A glutamate near the end of a helix is the landmark of this site on a TlpA family protein disulfide reductase from Bacteroidota. Several residues of the starting 63-residue minibinder gather around it. All structures and changes in binding described here come from computer prediction, with no laboratory measurement.

Target: MMNNRLNISLIEIGAPLPDWLLEPINEGQTLPTPKDYQGTPLLILFFSLGCPGCLGRAIPYANRVVYENGERINVLGIHTNFEGVDFDAAYFEKAKEEFYIRFPIFKDYNYDTTCLNYGAGGTPHWILVDEEGKVVYSIFGSDPNNGLLRLDLKISELLNT

Starting binder: MNVYDMTVEEIKEWLLENIGELALKSFEEFLESVEEDGEELTADDIIKWLKGFNPKADELLEQ

Here is the predicted structure of the unmutated complex.
């Protein structure tokens, strides 16, 4: 059972976001901590470059969040590979350039550690965190009429827009 | 040149020629998701998808 001993580290709405574990995509990339985001809301996207919904909907949506809201909210992308498919740094650079990814991205530690610790069983998965570092929302998917619509409403509520 | 004056195939060609293979694949996955929802693709859907995307694509949003 892959995550049984980590059940106590699963997120809970209204509670502080647990620490994440990340790996750099490029040599020398500085890894952030949850503390670095205190004072500003944070939207976390768990994604994969092998995930159709991530490519078609989630990455563009995350870009729009940055584009429309600027410094009022931070976005963080965590690349997760449940199937152990690894992409090299050159492929990530190509993706950053072609999508013009407007937010920092990192690899999940050992492919899926943070994703699984946060209770996410697939990609894309979104975690919304308030300016105090507390979890506000957790939702799976890229459906613009369901998951992303609900996420839009939560972001608007959090940012008072 | 803008989205209202282009076919889907012209948009695909533009993305590949001006941005790259991953941008094209992103658009193709977007199109497939619209089709799976059983909805008719509109120019406004494509404009929403493009908004805030790669700045090279901003010319597709101009009048």
């Amino acid at each position: 059972m892959m995550n049984n001993r980590l059940n106590i580290s699963l997120i809970e709405i209204g509670a502080p976001l647990p620490d994440w574990l990340l790996e750099p995509i490029n040599e020398g990339q500085t890894l952030p901590t949850p503390k670095d985001y205190q004072g500003t809301p944070l939207l976390i996207l768990f994604f994969s470059l092998g995930c159709p919904g991530c490519l078609g909907r989630a990455i563009p949506y995350a870009n729009r969040v940055v584009y429309e809201n600027g410094e009022r909210i931070n976005v963080l992308g965590i690349h997760t590979n449940f199937e152990g498919v690894d992409f090299d740094a050159a492929y990530f650079e190509k993706a950053k350039e072609e999508f013009y990814i407007r937010f920092p991205i990192f690899k999940d530690y050992n492919y899926d550690t943070t994703c699984l610790n946060y209770g996410a069983g697939g990609t894309p998965h979104w975690i919304l965190v308030d300016e105090e570092g507390k979890v506000v929302y957790s939702i799976f998917g890229s459906d613009p009429n369901n998951g992303l619509l609900r996420l839009d409403l939560k972001i608007s509520e959090l940012l008072n827009t | 040149m803008n989205v209202y004056d282009m076919t889907v195939e012209e948009i695909k060609e533009w993305l590949l020629e001006n941005i790259g293979e991953l941008a094209l694949k992103s658009f193709e996955e977007f199109l497939e998701s619209v089709e799976e929802d059983g909805e008719e693709l509109t120019a406004d859907d494509i404009i929403k998808w493009l908004k805030g995307f790669n700045p090279k694509a901003d010319e597709l949003l101009e009048q």

That glutamate is the target's E98. Its helix also carries Y91, K94, A95, E97 and F99, and leads into a loop with Y100 and R102. Another helical stretch of the target presents P52, L55, G56, R57, P60, N63 and R64. Each variant is made from the baseline, the best design so far, and compared with it.

## Variant 1: I19N

The binder is altered by I19N, and its predicted grip is loosened greatly. I19, in the binder's first helix, rests against the target's E98, which asparagine hardly reaches. The binder's E21 also loses its salt bridge to the target's K94, and A23 its backbone hydrogen bond to E98. The isoleucine probably helps seat the neighboring helix.

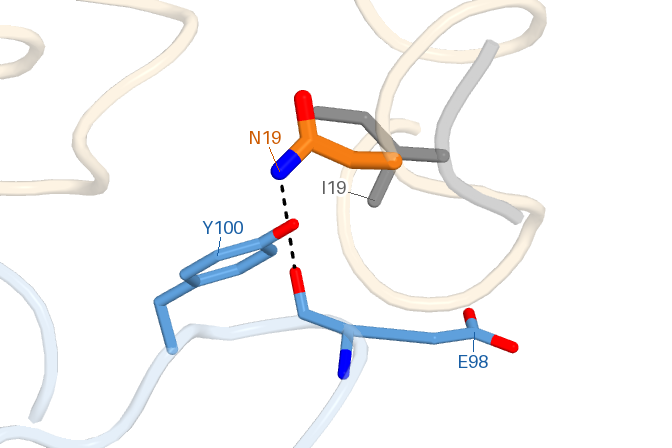
I19N near the target's E98 and Y100, with the old side chain gray, the new one orange and target residues blue. In every panel, a dashed line is a polar contact in that particular model; the description keeps to bonds found in a majority of the models.

## Variant 2: L22R

With L22R, the binder is predicted to be far weaker than the baseline. L22, early in the second helix, nestles among the target's Y91, K94, A95 and E98. Arginine leaves no reliable placement for the binder, plausibly because a long, charged side chain suits this snug spot poorly.

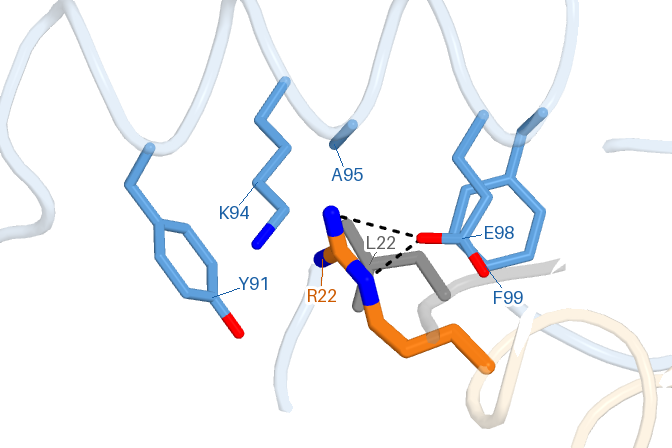
L22R with the target's Y91, K94, A95, E98 and F99.

## Variant 3: K48F and N54D

Next come K48F and N54D, a large predicted regression. The backbone of K48, in the third helix, hydrogen bonds to the target's R64, while N54, in the following loop, bonds to the backbone of the target's E97 and E98. The variant's position is uncertain. Aspartate cannot donate hydrogen bonds as asparagine does, but either substitution could be responsible.

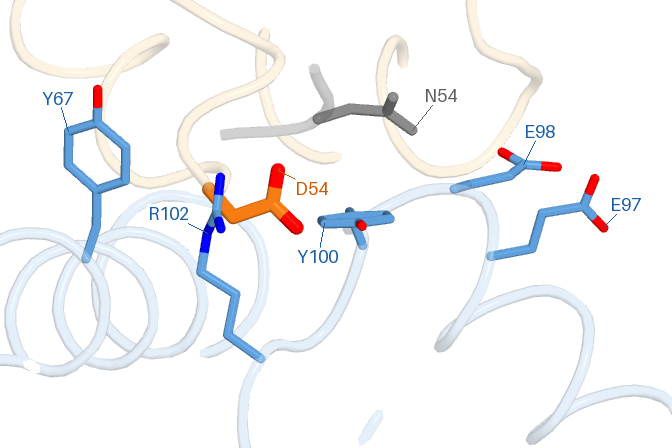
N54D laid onto the baseline's pose, near the target's E97, E98 and Y100.

## Variant 4: E29I and S33Y

E29I and S33Y together loosen the modelled grip. Both sit in the second helix. Isoleucine keeps the glutamate's contact with the target's P52 and adds L55 and G56. Tyrosine trades serine's side-chain hydrogen bond with the target's R57 for one to the backbone of G53, and the binder's F30 loses R57. Extra contact need not mean a better fit.

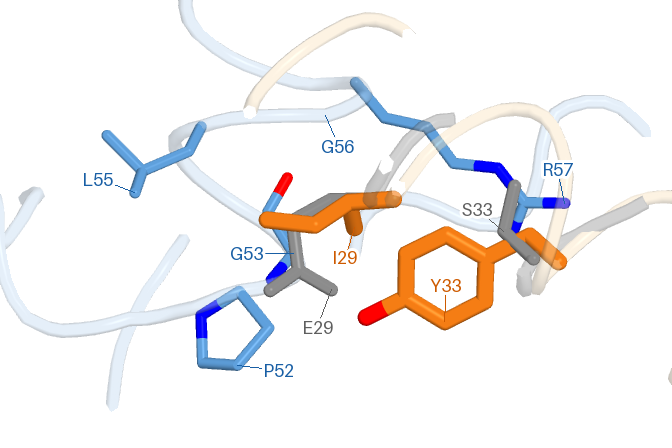
E29I and S33Y with the target's P52, G53, L55, G56 and R57.

## Variant 5: F53Y

The binder with F53Y is expected to be much weaker than the baseline. F53, in the loop after the third helix, lies against the target's F99. Tyrosine adds only a hydroxyl, yet no dependable pose emerges. There may be little room here, or no partner for a polar group.

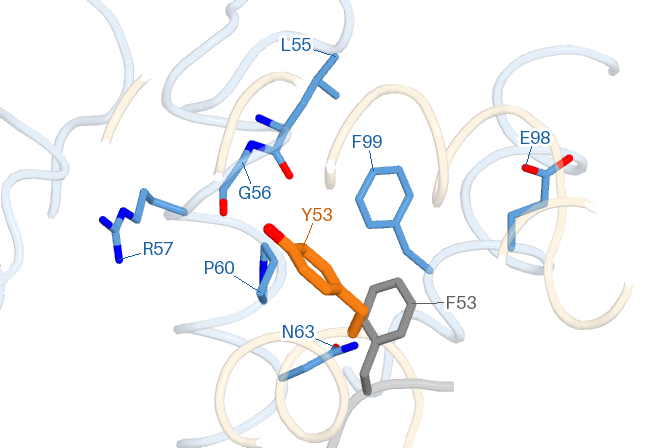
F53Y laid onto the baseline's pose, near the target's P60, N63 and F99.

## Variant 6: S33Y

S33Y on its own is a predicted step back. The ring again reaches the target's G53 and R57, and the binder's F30 again loses R57. This substitution is therefore enough to do harm without E29I, perhaps by crowding an arginine that the small serine accommodates.

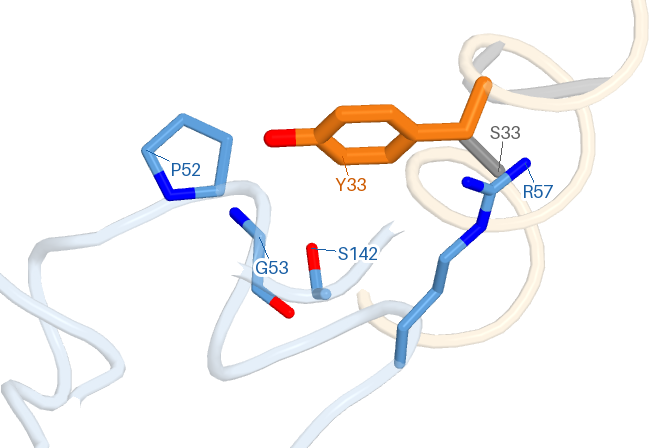
S33Y with the target's P52, G53, R57 and S142.

## Variant 7: P55Y

Introducing P55Y sharply loosens the computed grip. The binder's P55 opens the fourth helix and leans on the target's Y100. Tyrosine touches both Y100 and R102, but the binder's G52 loses its backbone hydrogen bond to R102. Proline's rigidity may matter more than the added surface.

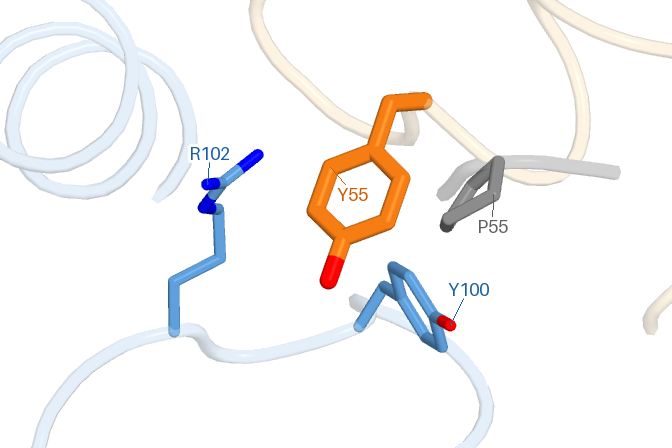
P55Y with the target's Y100 and R102.

## Variant 8: E29N

With E29N, predicted binding is comparable to the baseline's. Asparagine meets the target's P52 just as glutamate does, suggesting that the negative charge contributes little. The baseline keeps E29.

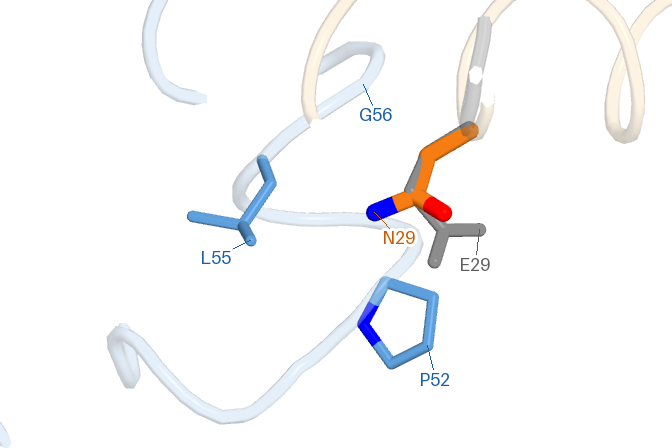
E29N with the target's P52, L55 and G56.

## Variant 9: L22Y

L22Y gives a steep predicted regression. Leucine's fit among the target's Y91, K94, A95 and E98 gives way to an uncertain pose. Tyrosine is uncharged, so size may be a difficulty it shares with arginine.

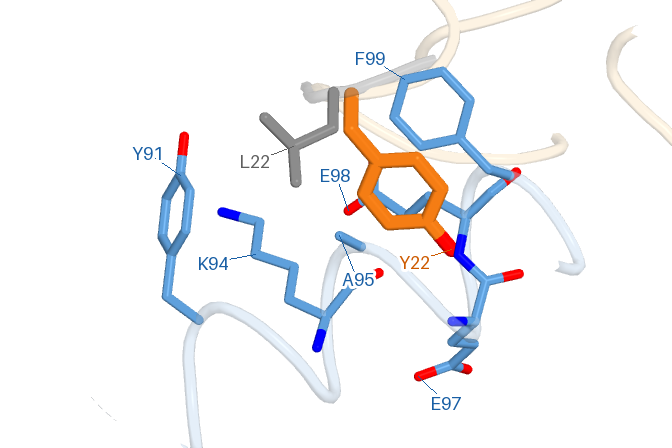
L22Y laid onto the baseline's pose, near the target's Y91, K94, A95 and E98.

## Variant 10: S26Y and W49I

The binder takes S26Y and W49I, and its modelled hold slackens greatly. S26, in the second helix, and W49, in the third, hydrogen bond to the target's backbone at L55 and G56, respectively. Both bonds disappear. Tyrosine spreads over the target's P52, L55, G56 and F99, isoleucine finds no lasting contact, and the binder shifts. The two effects cannot be separated.

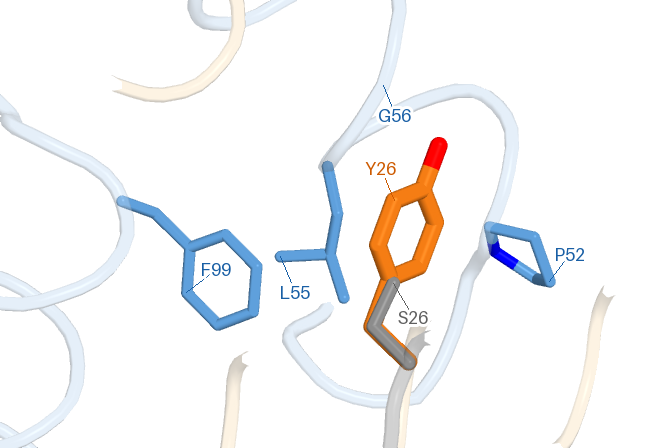
S26Y with the target's P52, L55, G56 and F99, the old binder laid onto the new pose.

## Variant 11: L22I

The binder with L22I is predicted to be stronger than the baseline. Isoleucine keeps leucine's contacts with the target's Y91, K94, A95 and E98 and adds F99. It is equally large and nonpolar but branches closer to the backbone, a shape that apparently fits better where arginine and tyrosine do not. This variant becomes the baseline.

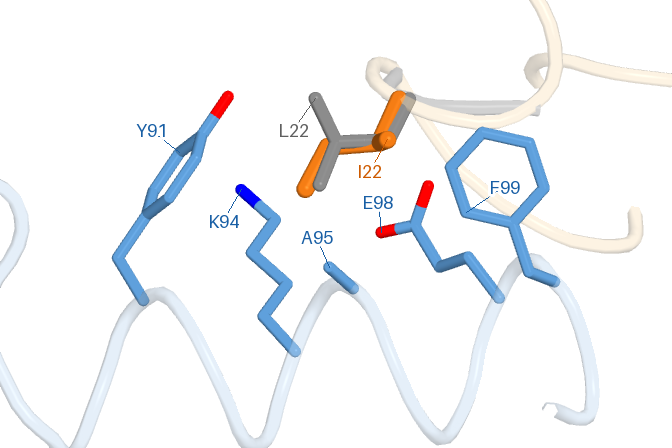
L22I with the target's Y91, K94, A95, E98 and F99.

## Variant 12: N54H

N54H brings a large predicted decline. The asparagine's hydrogen bonds to the target's backbone give way to a binder that cannot be placed with confidence. Histidine can also donate a hydrogen bond, but its ring probably cannot reproduce the amide's geometry.

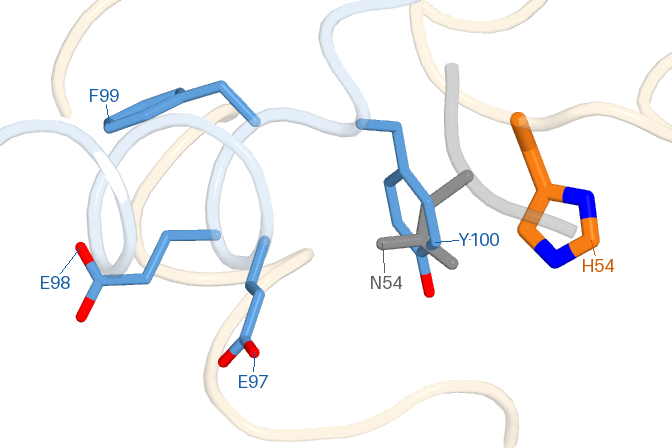
N54H with the target's E97, E98, F99 and Y100.

## Variant 13: E29Y

The substitution E29Y leaves the predicted grip about as it was. Glutamate now touches the target's P52 and L55, and tyrosine does the same. The position appears to tolerate quite different side chains, and E29 stays.

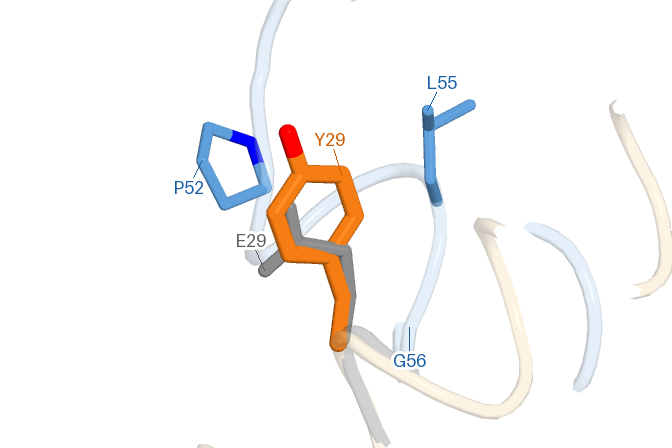
E29Y with the target's P52, L55 and G56.

## Variant 14: K48L and F53I

With K48L and F53I, the binder is expected to outperform the baseline. K48 by now only grazes the target's R64, whereas leucine lies against it and restores the backbone hydrogen bond. Removing a positive charge beside arginine may also help. I53 keeps the phenylalanine's contact with the target's P60 but gives up F99, while the binder's N54 gains a backbone-to-backbone hydrogen bond with F99. Neither substitution can be credited alone, and both enter the baseline.

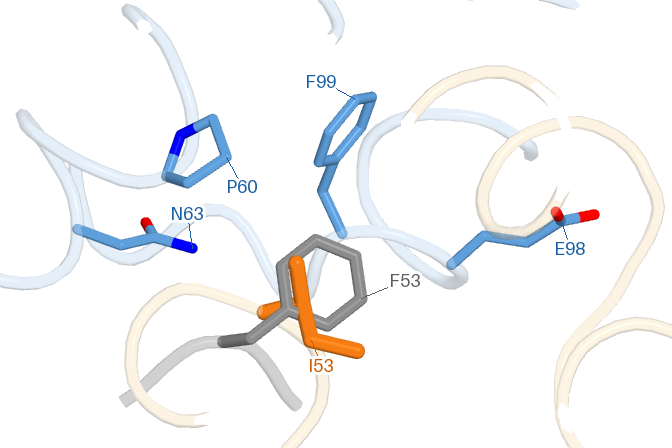
F53I with the target's P60, N63, E98 and F99.

## Variant 15: I53L

I53L is a predicted regression. The side chain moves from the target's P60 to F99, and the binder's N54 loses its new backbone bond to F99. Since these residues are isomers, branching probably determines how the loop settles.

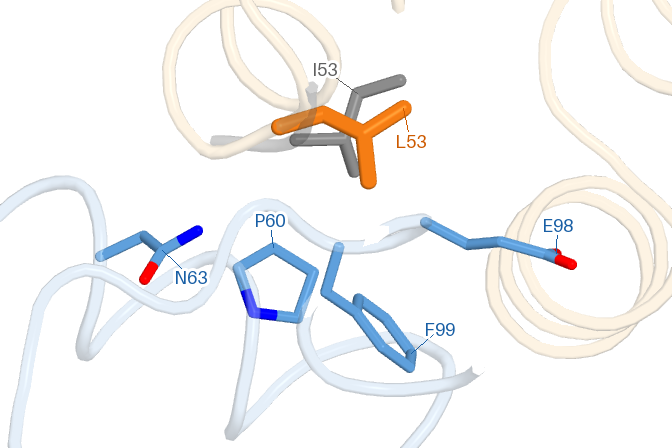
I53L with the target's P60, N63, E98 and F99.

## Variant 16: N54F

Changing the binder by N54F greatly weakens its computed grip. Phenylalanine still meets the target's Y100, but the hydrogen bonds to the backbone of E97 and F99 are gone. Taken with histidine, this suggests that a ring cannot stand in for the small amide.

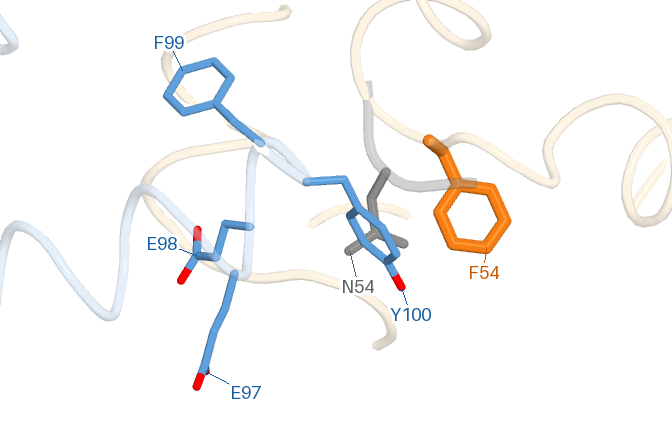
N54F with the target's E97, E98, F99 and Y100.

## Variant 17: G52K

The binder with G52K is predicted to be far weaker. G52 ends the third helix, its backbone bonded to the target's N63. Lysine keeps that bond and reaches the target's P60 and R64, but the binder's L48 loses R64 and W49 loses P60. The new side chain seems to wedge the helix away, while bringing positive charge near an arginine.

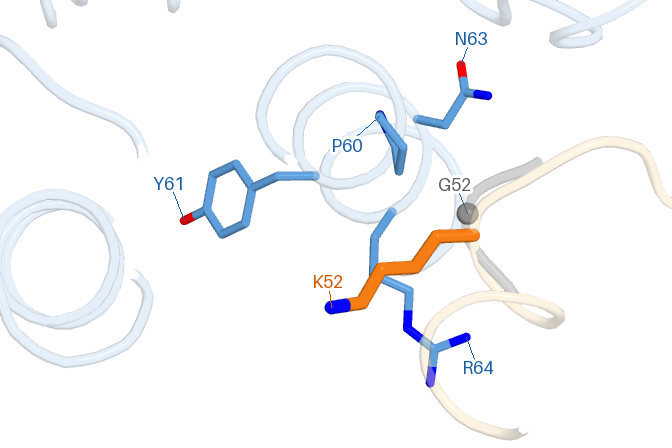
G52K with the target's P60, Y61, N63 and R64.

## Variant 18: I19L and P55I

I19L with P55I marks a severe predicted setback. The original residues rest on the target's E98 and Y100, respectively, and the variant has no trustworthy pose. Both positions have already proved sensitive, so either change could account for this.

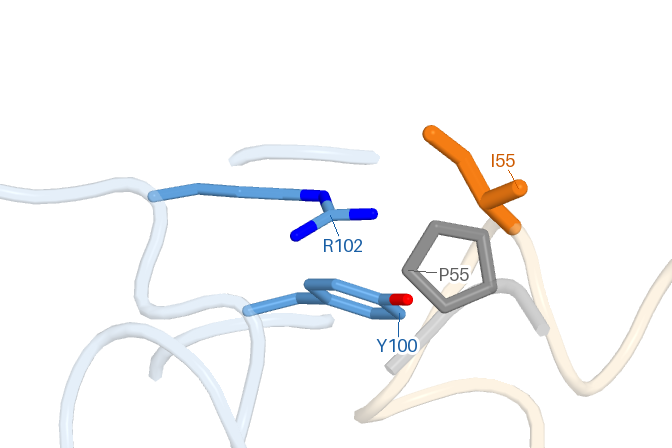
P55I with the target's Y100 and R102.

## Variant 19: V34I

V34I leaves the modelled grip essentially unchanged. Valine, in the second helix, only brushes the target's R57, and the longer isoleucine does no more. The baseline keeps V34.

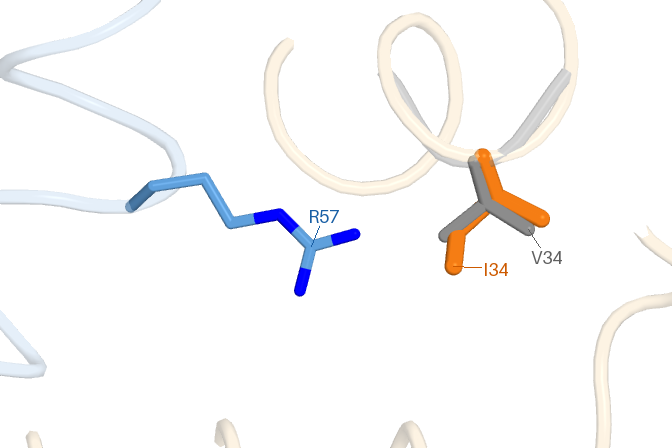
V34I with the target's R57.

## What the target asks of a binder

The best design is variant 14, carrying L22I, K48L and F53I. It is predicted to bind better than the starting binder, with a confidently modelled interface.

Final binder: MNVYDMTVEEIKEWLLENIGEIALKSFEEFLESVEEDGEELTADDIILWLKGINPKADELLEQ

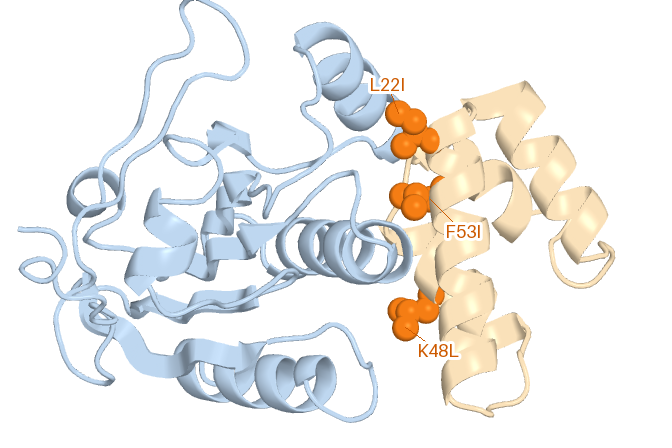
The final complex, with the target pale blue, the binder pale orange and side chains that differ from the start as orange spheres.

The predictions favor compact, branched nonpolar side chains around the target's E98: isoleucine at binder position 19, and isoleucine over leucine at 22, where it also reaches the target's F99. Near the target's R64 and P60, they favor the pairing of L48 and I53. They also favor keeping the binder's G52 for close approach, N54 for hydrogen bonding to the target's backbone, and P55 against the target's Y100.

Along the binder's second helix, serine is preferred to tyrosine at 33, beside the target's R57. The binder's S26 and W49 are sensible to retain, though they are only changed together. Positions 29 and 34 accept the single substitutions tried without predicted benefit. The things to avoid are long or aromatic side chains at 22, a polar replacement at 19, rings at 54, and added bulk at 52, 53 or 55, even when it offers new contacts.